# Tuning a minibinder against a Knr4/Smi1-like protein

The target is a Knr4/Smi1-like domain-containing protein from *Luteolibacter pohnpeiensis*, possibly just one domain of it.

Target sequence: MIRLPEIEKLGEPQQQSFREAIEFVLATPLEYFTRWMASNDLFGDDVRLASVIEWGDGQVSIGITQPWYPGVPADLRDIEQYFIHEGWQLLHDPSGHTVFFNYAFGVMAIDAVSRNCYLADYGLQPFDVILREPDENLERFLRIYPA

The site combines an exposed β-strand edge with a neighboring helix and nearby strands and loops. The 66-residue binder lays its own strand along that edge and sets two helices beside it.

Starting binder: HIYILRIITLDIDKDKKDKKEIVMSLLNFALSQIEKDDDEGDEEDEENREQILKIVKKLIKIFLKN

The two are predicted to dock like this:
Amino acid sequence: MIRLPEIEKLGEPQQQSFREAIEFVLATPLEYFTRWMASNDLFGDDVRLASVIEWGDGQVSIGITQPWYPGVPADLRDIEQYFIHEGWQLLHDPSGHTVFFNYAFGVMAIDAVSRNCYLADYGLQPFDVILREPDENLERFLRIYPA
Amino acid sequence: HIYILRIITLDIDKDKKDKKEIVMSLLNFALSQIEKDDDEGDEEDEENREQILKIVKKLIKIFLKN
């Protein structure tokens, strides 16, 4: 049973507006494809399109593969240092969420937390970080200014 | 190197206004896979290219149905 506690944890009005602007609760199929392409381009990920199946009832199944990355969950300090070294800017987030922005690609990174970023001998690998382009409203909310 | 398979299932008929965007995004993703593969005669690269071409053909067919 899904309970309202998740909403109550984010119950401040500014948090609700931020959540609506991010579409934080659910990812659309289009957001998945954009996220996978950006992960390859920005993090050296290797997400591959493996199959497309059209079913008789109009449903389409998309299969992708991704490497199983070794290592352990990175701590938040290592994650922040990685993103800064790779040219991302840590954004001011009044709701307490960690958000990075890459001016070179115009892409924001959300949910860059320990469970989504592994640290191994070869370095830190983000693999399930949310990547999307902000619209004008979100740019103003997060104070993202043109370079 | 171990790979994880992920599957996402879409109901294209329910999301008709987004259908063109979804198919175009998949085509862009497929094209990005071809552009990353060098034209070298590597056996692994050739098999990957053939798989991507099959996917592109399916996407074009799905796109043309609507």

All structures and binding outcomes here come from computer prediction, and none is measured in the laboratory. Each variant changes the binder and is compared with the parent sequence, the best design up to that point.

## 1. What do Y3K and R6E do in the binder's strand?

Together they are predicted to be harmless, and the parent sequence stays. Position 3 shifts from target P67 to T65. Glutamate at 6 gives up arginine's salt bridge with target D128 and hydrogen bond to Q66, but keeps the backbone bond with I64. Strand pairing may matter more here than charge.

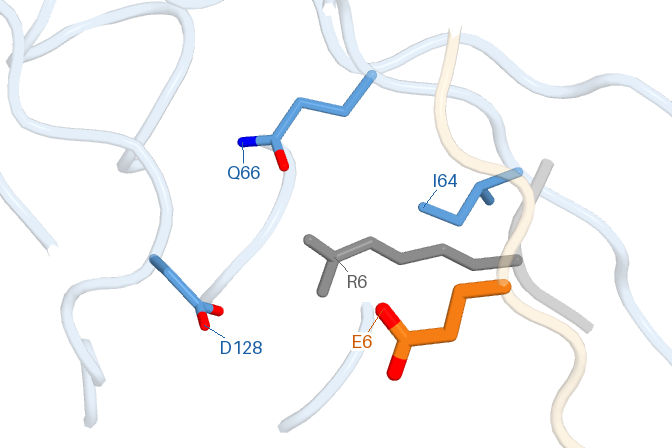
R6E beside target I64, Q66 and D128, with the old side chain gray, the new one orange and target residues blue. In every panel, a dashed line is a polar contact in that particular model; the description keeps to bonds found in a majority of the models.

## 2. How do I4H in the strand and S32R in the first helix fare?

The pair ranks better and becomes the parent sequence. H4 keeps the backbone bond with target Q66 but loses isoleucine's contact with W68. Where serine only grazes target M37, the longer R32 lies against it and forms a salt bridge with D41. That reach could explain the gain, though this variant cannot separate the two changes.

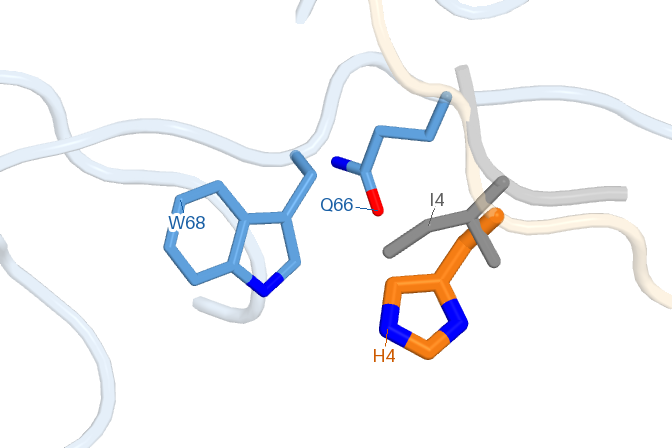
I4H with target Q66 and W68.

## 3. Does E40Q, in the loop between the helices, matter?

The calculation is indifferent, so E40 stays. The glutamate only brushes target R48, and glutamine finds no lasting partner. This peripheral charge seems to contribute little.

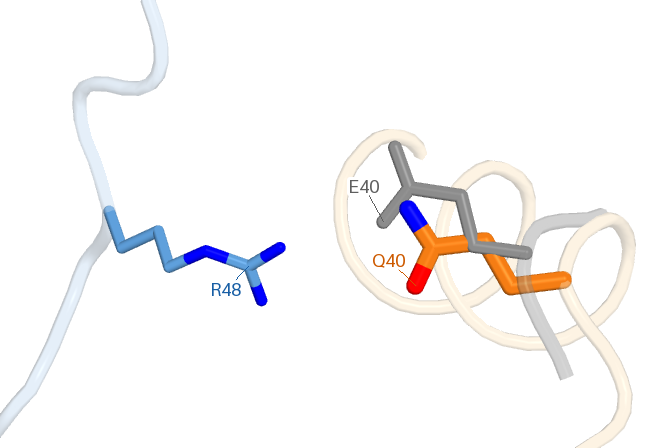
E40Q near target R48.

## 4. What about I22K and L26M in the first helix?

This variant ranks worse and is dropped. Position 22 trades a faint touch on target F33 for contact with L30. Leucine at 26 nestles among target F33, L49 and I62, whereas methionine keeps only F33. Looser hydrophobic packing or the new charge could be responsible.

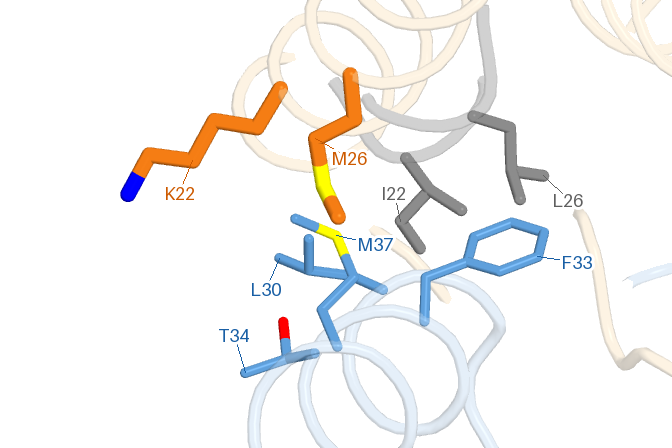
L26M and I22K with target L30, F33, T34 and M37, the old binder overlaid on the new pose.

## 5. What happens with R32W in the first helix?

Predicted binding is about the same, and R32 remains. Tryptophan loses the salt bridge but lies across target M37, N40 and D41. A broad ring can apparently substitute for the charge pair.

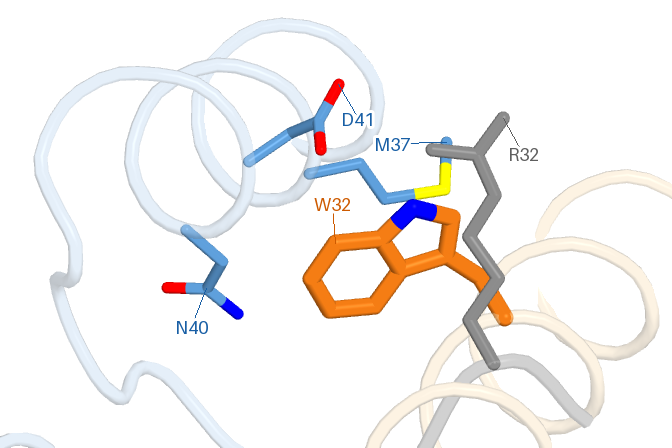
R32W with target M37, N40 and D41.

## 6. How does L10V, just past the strand, compare?

It is predicted to boost binding and is carried forward. Valine keeps the contact with target P29 and the backbone bond with V60, while shedding leucine's packing against F33 and V60. Binder I12 gains a backbone bond with target G58, so the shorter side chain may let the chains settle together more easily.

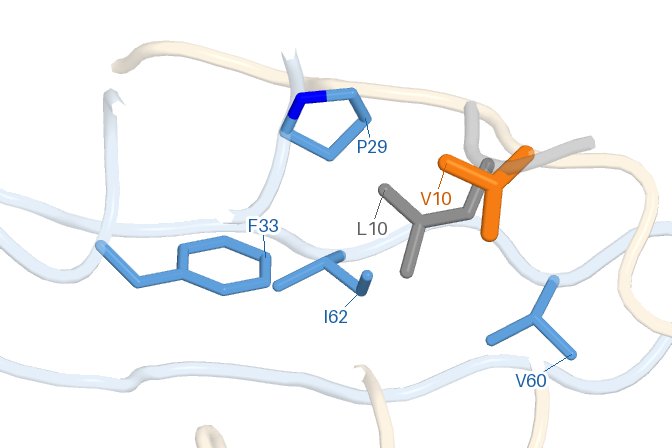
L10V among target P29, F33, V60 and I62.

## 7. What does H4I do in the strand?

Restoring isoleucine makes no real difference to the ranking, and H4 is retained. Contact with target W68 returns, and the backbone bond with Q66 persists. Since either residue serves, S32R is the likelier source of the gain in variant 2.

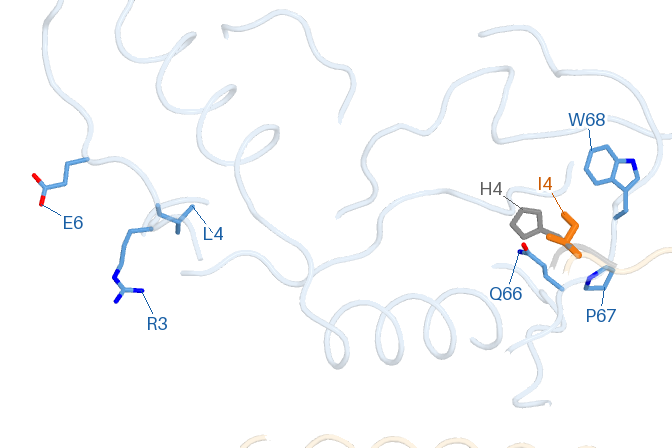
H4I beside target Q66, P67 and W68.

## 8. What follows from I8W in the strand?

The calculation disfavors it, leaving the parent sequence in place. Isoleucine meets target P29, Y32 and W36; tryptophan exchanges W36 for F33, with the backbone bond to I62 intact. Binder I22 also shifts its contacts, suggesting that the ring crowds this hydrophobic pocket.

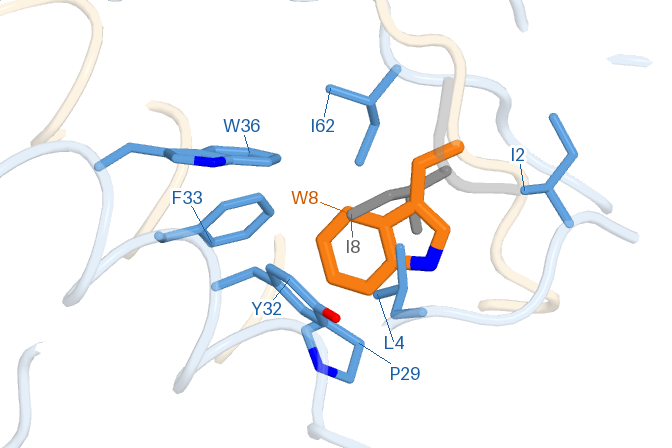
I8W among target P29, Y32, F33, W36 and I62.

## 9. And V10H, just past the strand?

V10H is predicted to be harmful, so valine stays. Histidine preserves the contacts with target P29 and V60 and adds a hydrogen bond to the backbone of A27. However, binder L26 loses touch with target L49 and I62. A larger, polar ring may disturb the surrounding packing more than its new bond repays.

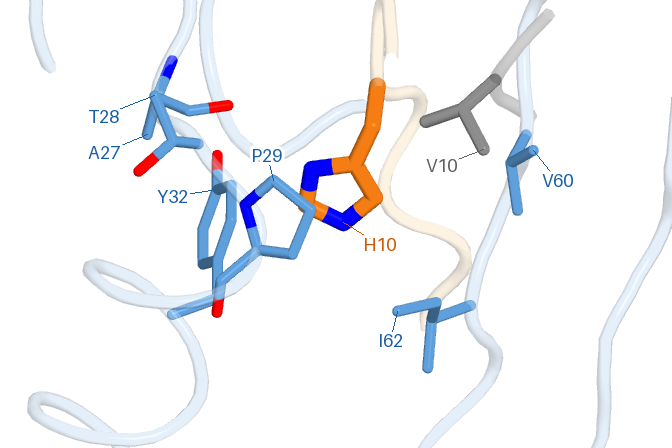
V10H with target A27, P29, V60 and I62.

## 10. What is the effect of I62S in the second helix?

It ranks far worse and is discarded. The binder's isoleucine rests against target E54, and serine hydrogen-bonds to that residue instead. Binder L26 and R32 also lose packing contacts. A small hydroxyl probably cannot replace the nonpolar bulk, which may support the binder's fold as well as the interface.

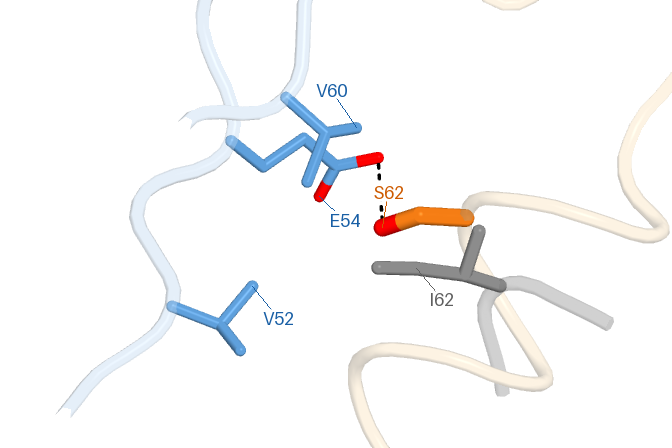
Binder I62S with target V52, E54 and V60.

## 11. How does S25Y play out in the first helix?

The prediction is essentially unchanged, and serine is kept. Serine skims the target helix, whereas tyrosine covers its L30, F33, T34 and M37 and hydrogen-bonds to T34. Meanwhile binder I8 and F29 lose contact with target W36, which may cancel the benefit.

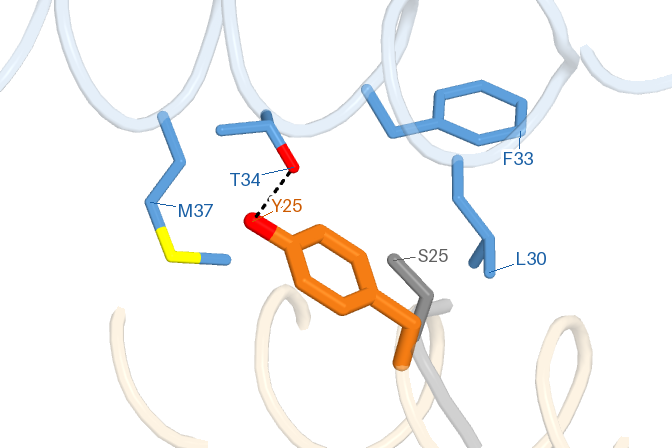
S25Y against target L30, F33, T34 and M37.

## 12. Does D37L in the first helix alter the picture?

It is predicted to be harmless but brings no gain, so D37 stays. Aspartate forms a salt bridge with target R48, while leucine has no stable partner. The bridge looks dispensable, perhaps because water competes for such charges.

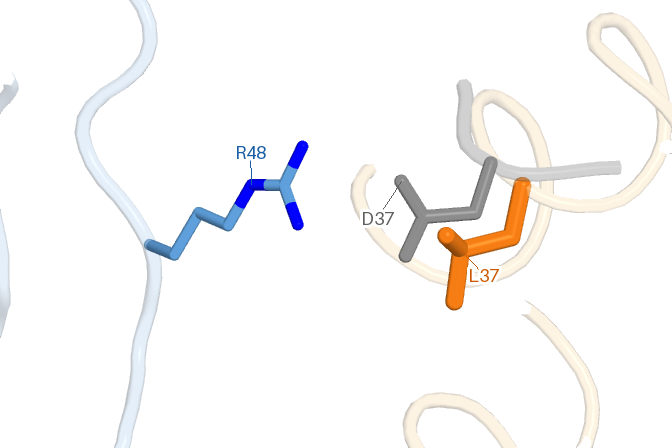
D37L near target R48.

## 13. Where does I8V in the strand lead?

This change is favored by the calculation and joins the parent sequence. One carbon smaller, valine releases target P29 but keeps Y32, W36 and the backbone bond with I62. Binder H1, Y3 and L5 pick up contacts with target P67, D46 and G63, respectively. Taken with I8W, this suggests that a compact side chain seats the strand better.

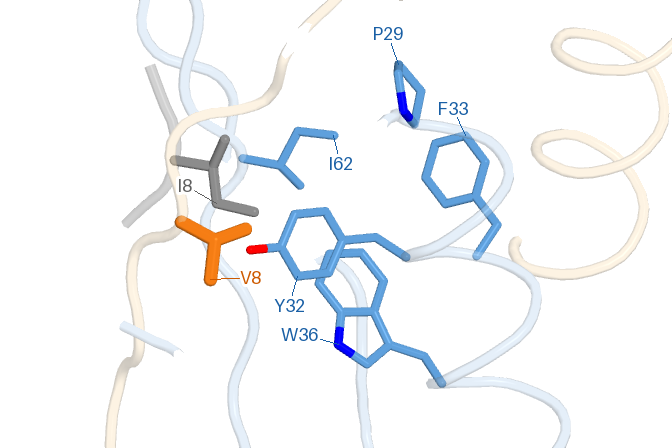
I8V among target P29, Y32, F33, W36 and I62.

## 14. What comes of D11S in the loop after the strand?

It is predicted to diminish binding sharply and is not kept. Aspartate touches target L26 and shares a backbone hydrogen bond with A27. Serine loses both, lying only loosely near target G58 and Q59. Because the lost bond involves the backbone, aspartate may act by shaping the loop.

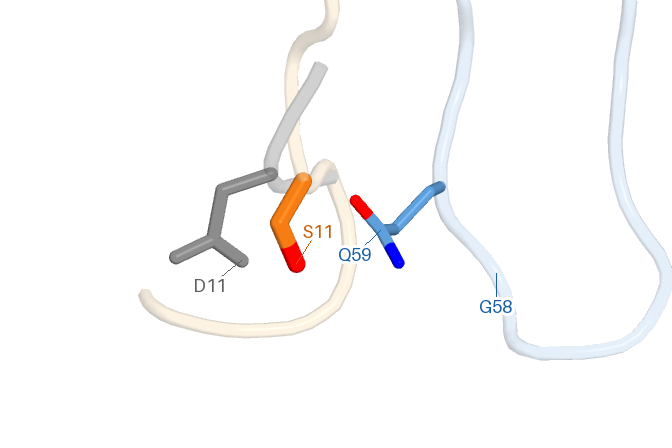
D11S near target G58 and Q59, the old binder overlaid on the new pose.

## 15. How do I12L in that loop and F29M in the first helix fare?

The combination ranks worse, and the parent sequence stands. L12 still meets target V60 and adds a backbone bond with G58. Phenylalanine at 29 spans target W36, M37, V47, R48 and L49, but methionine reaches only W36 and M37. That shrinkage is the likelier cause, although the changes arrive together.

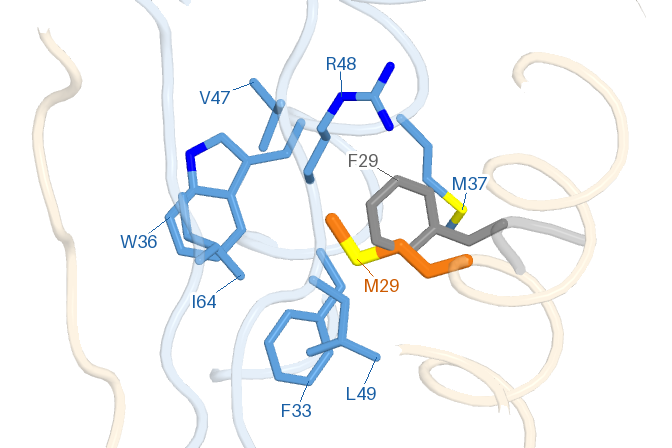
F29M with target W36, M37, V47, R48 and L49.

## 16. What does F29M do alone?

It too is disfavored by the calculation, so F29 stays. Of the ring's partners, methionine now retains only target M37. The loss therefore occurs without I12L. A flexible chain seems unable to fill the space between the target's helix and strands as a flat aromatic ring does.

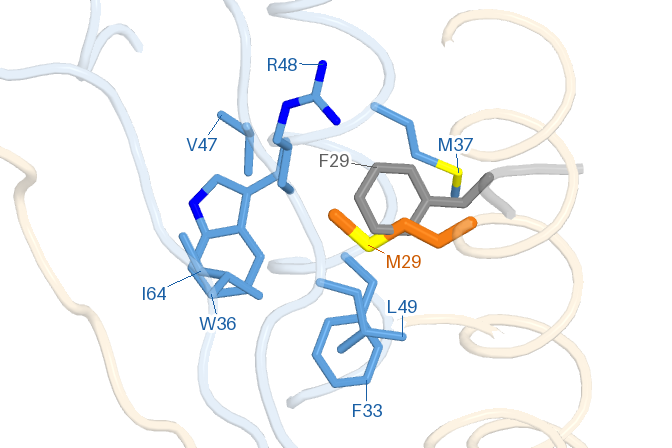
F29M alone among target W36, M37, V47, R48 and L49.

## 17. How does D11N compare in the loop after the strand?

D11N is predicted to be harmful, though less so than D11S, and is set aside. Asparagine likewise leaves target L26 and A27 for a glancing approach to G58 and Q59. It has nearly aspartate's shape, which suggests that the carboxylate itself helps position the loop.

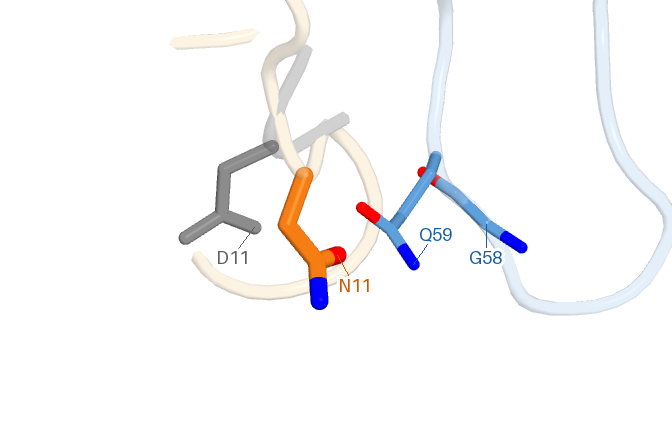
D11N near target G58 and Q59, the old binder overlaid on the new pose.

## 18. What about K14E in that loop with S25E in the first helix?

Predicted binding falls steeply, and neither change is adopted. Lysine at 14 rests on target T28, while glutamate makes no consistent contact. Position 25, previously against target F33, now presents a carboxylate to both L30 and F33. Burying charge on this nonpolar patch could be costly, as could reversing the loop's charge; their shares are unknown.

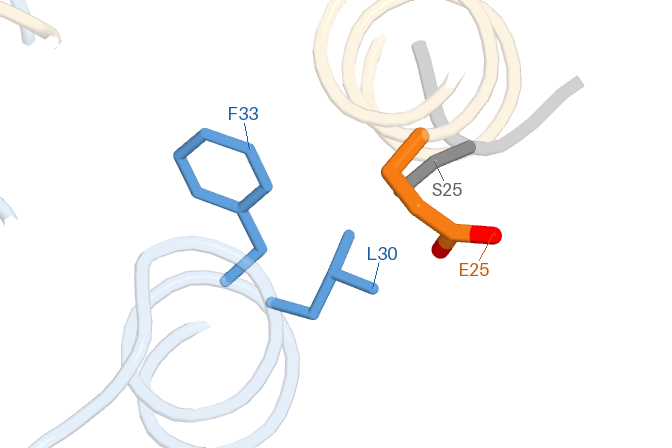
S25E with target L30 and F33, the old binder overlaid on the new pose.

## 19. What do R6H in the strand and I55V in the second helix do?

They rank worse together and are dropped. Histidine keeps the backbone bond with target I64, touches W36 and hydrogen-bonds to Q66, but loses the D128 salt bridge. V55 retains target L49, S51 and V52 while losing A50. Variant 1 tolerates losing the same bridge, so the histidine ring or thinner packing at 55 may matter more, but neither is isolated.

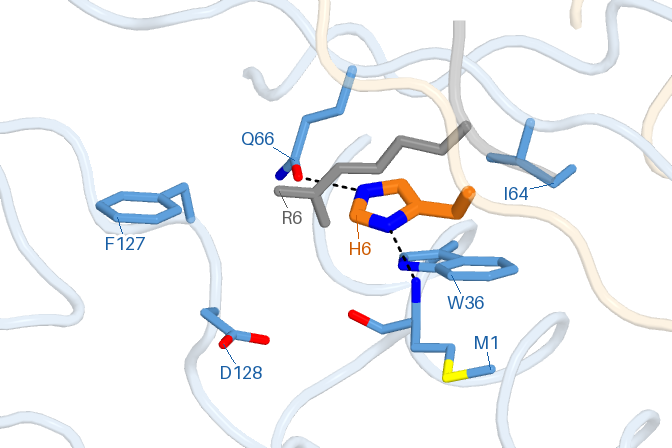
R6H with target W36, I64, Q66 and D128.

## What the target wants from a binder

The best design overall is variant 13, carrying I4H, I8V, L10V and S32R. It ranks far better than the start, and its interface is predicted with confidence.

Final binder: HIYHLRIVTVDIDKDKKDKKEIVMSLLNFALRQIEKDDDEGDEEDEENREQILKIVKKLIKIFLKN

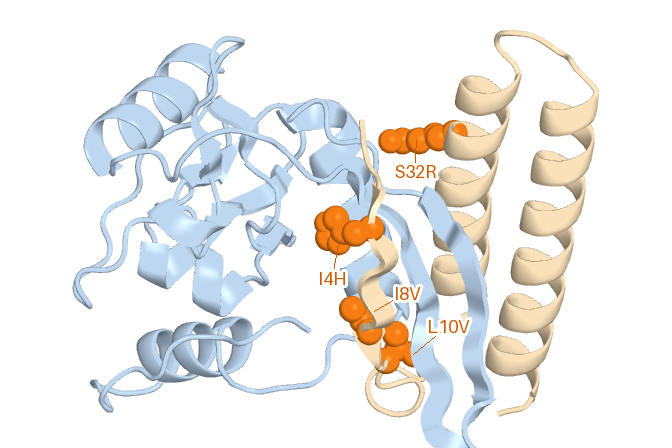
The final complex, with the target pale blue, the binder pale orange and side chains that differ from the start as orange spheres.

The predictions favor a binder strand whose positions 2, 4, 6, 8 and 10 pair through the backbone with target W68, Q66, I64, I62 and V60. Compact valines are preferred at 8 and 10, facing the target helix, and aspartate at 11, beside target L26 and A27.

In the binder's helices, they favor phenylalanine at 29, between target W36 and L49, and isoleucine at 62, against target E54 and V60. Arginine or tryptophan suits 32, where a long side chain reaches target M37 and D41. L26 and I55 add hydrophobic packing and seem worth keeping, though each is changed only in combination.

The calculation disfavors bulky rings at 8 and 10, serine or asparagine at 11, methionine at 29, serine at 62, and glutamates at 14 and 25 together. It is tolerant of the changes tried at 4, 37 and 40. On this target, predicted binding appears to depend more on a well-seated strand and fitted hydrophobic side chains than on extra contacts or peripheral charges.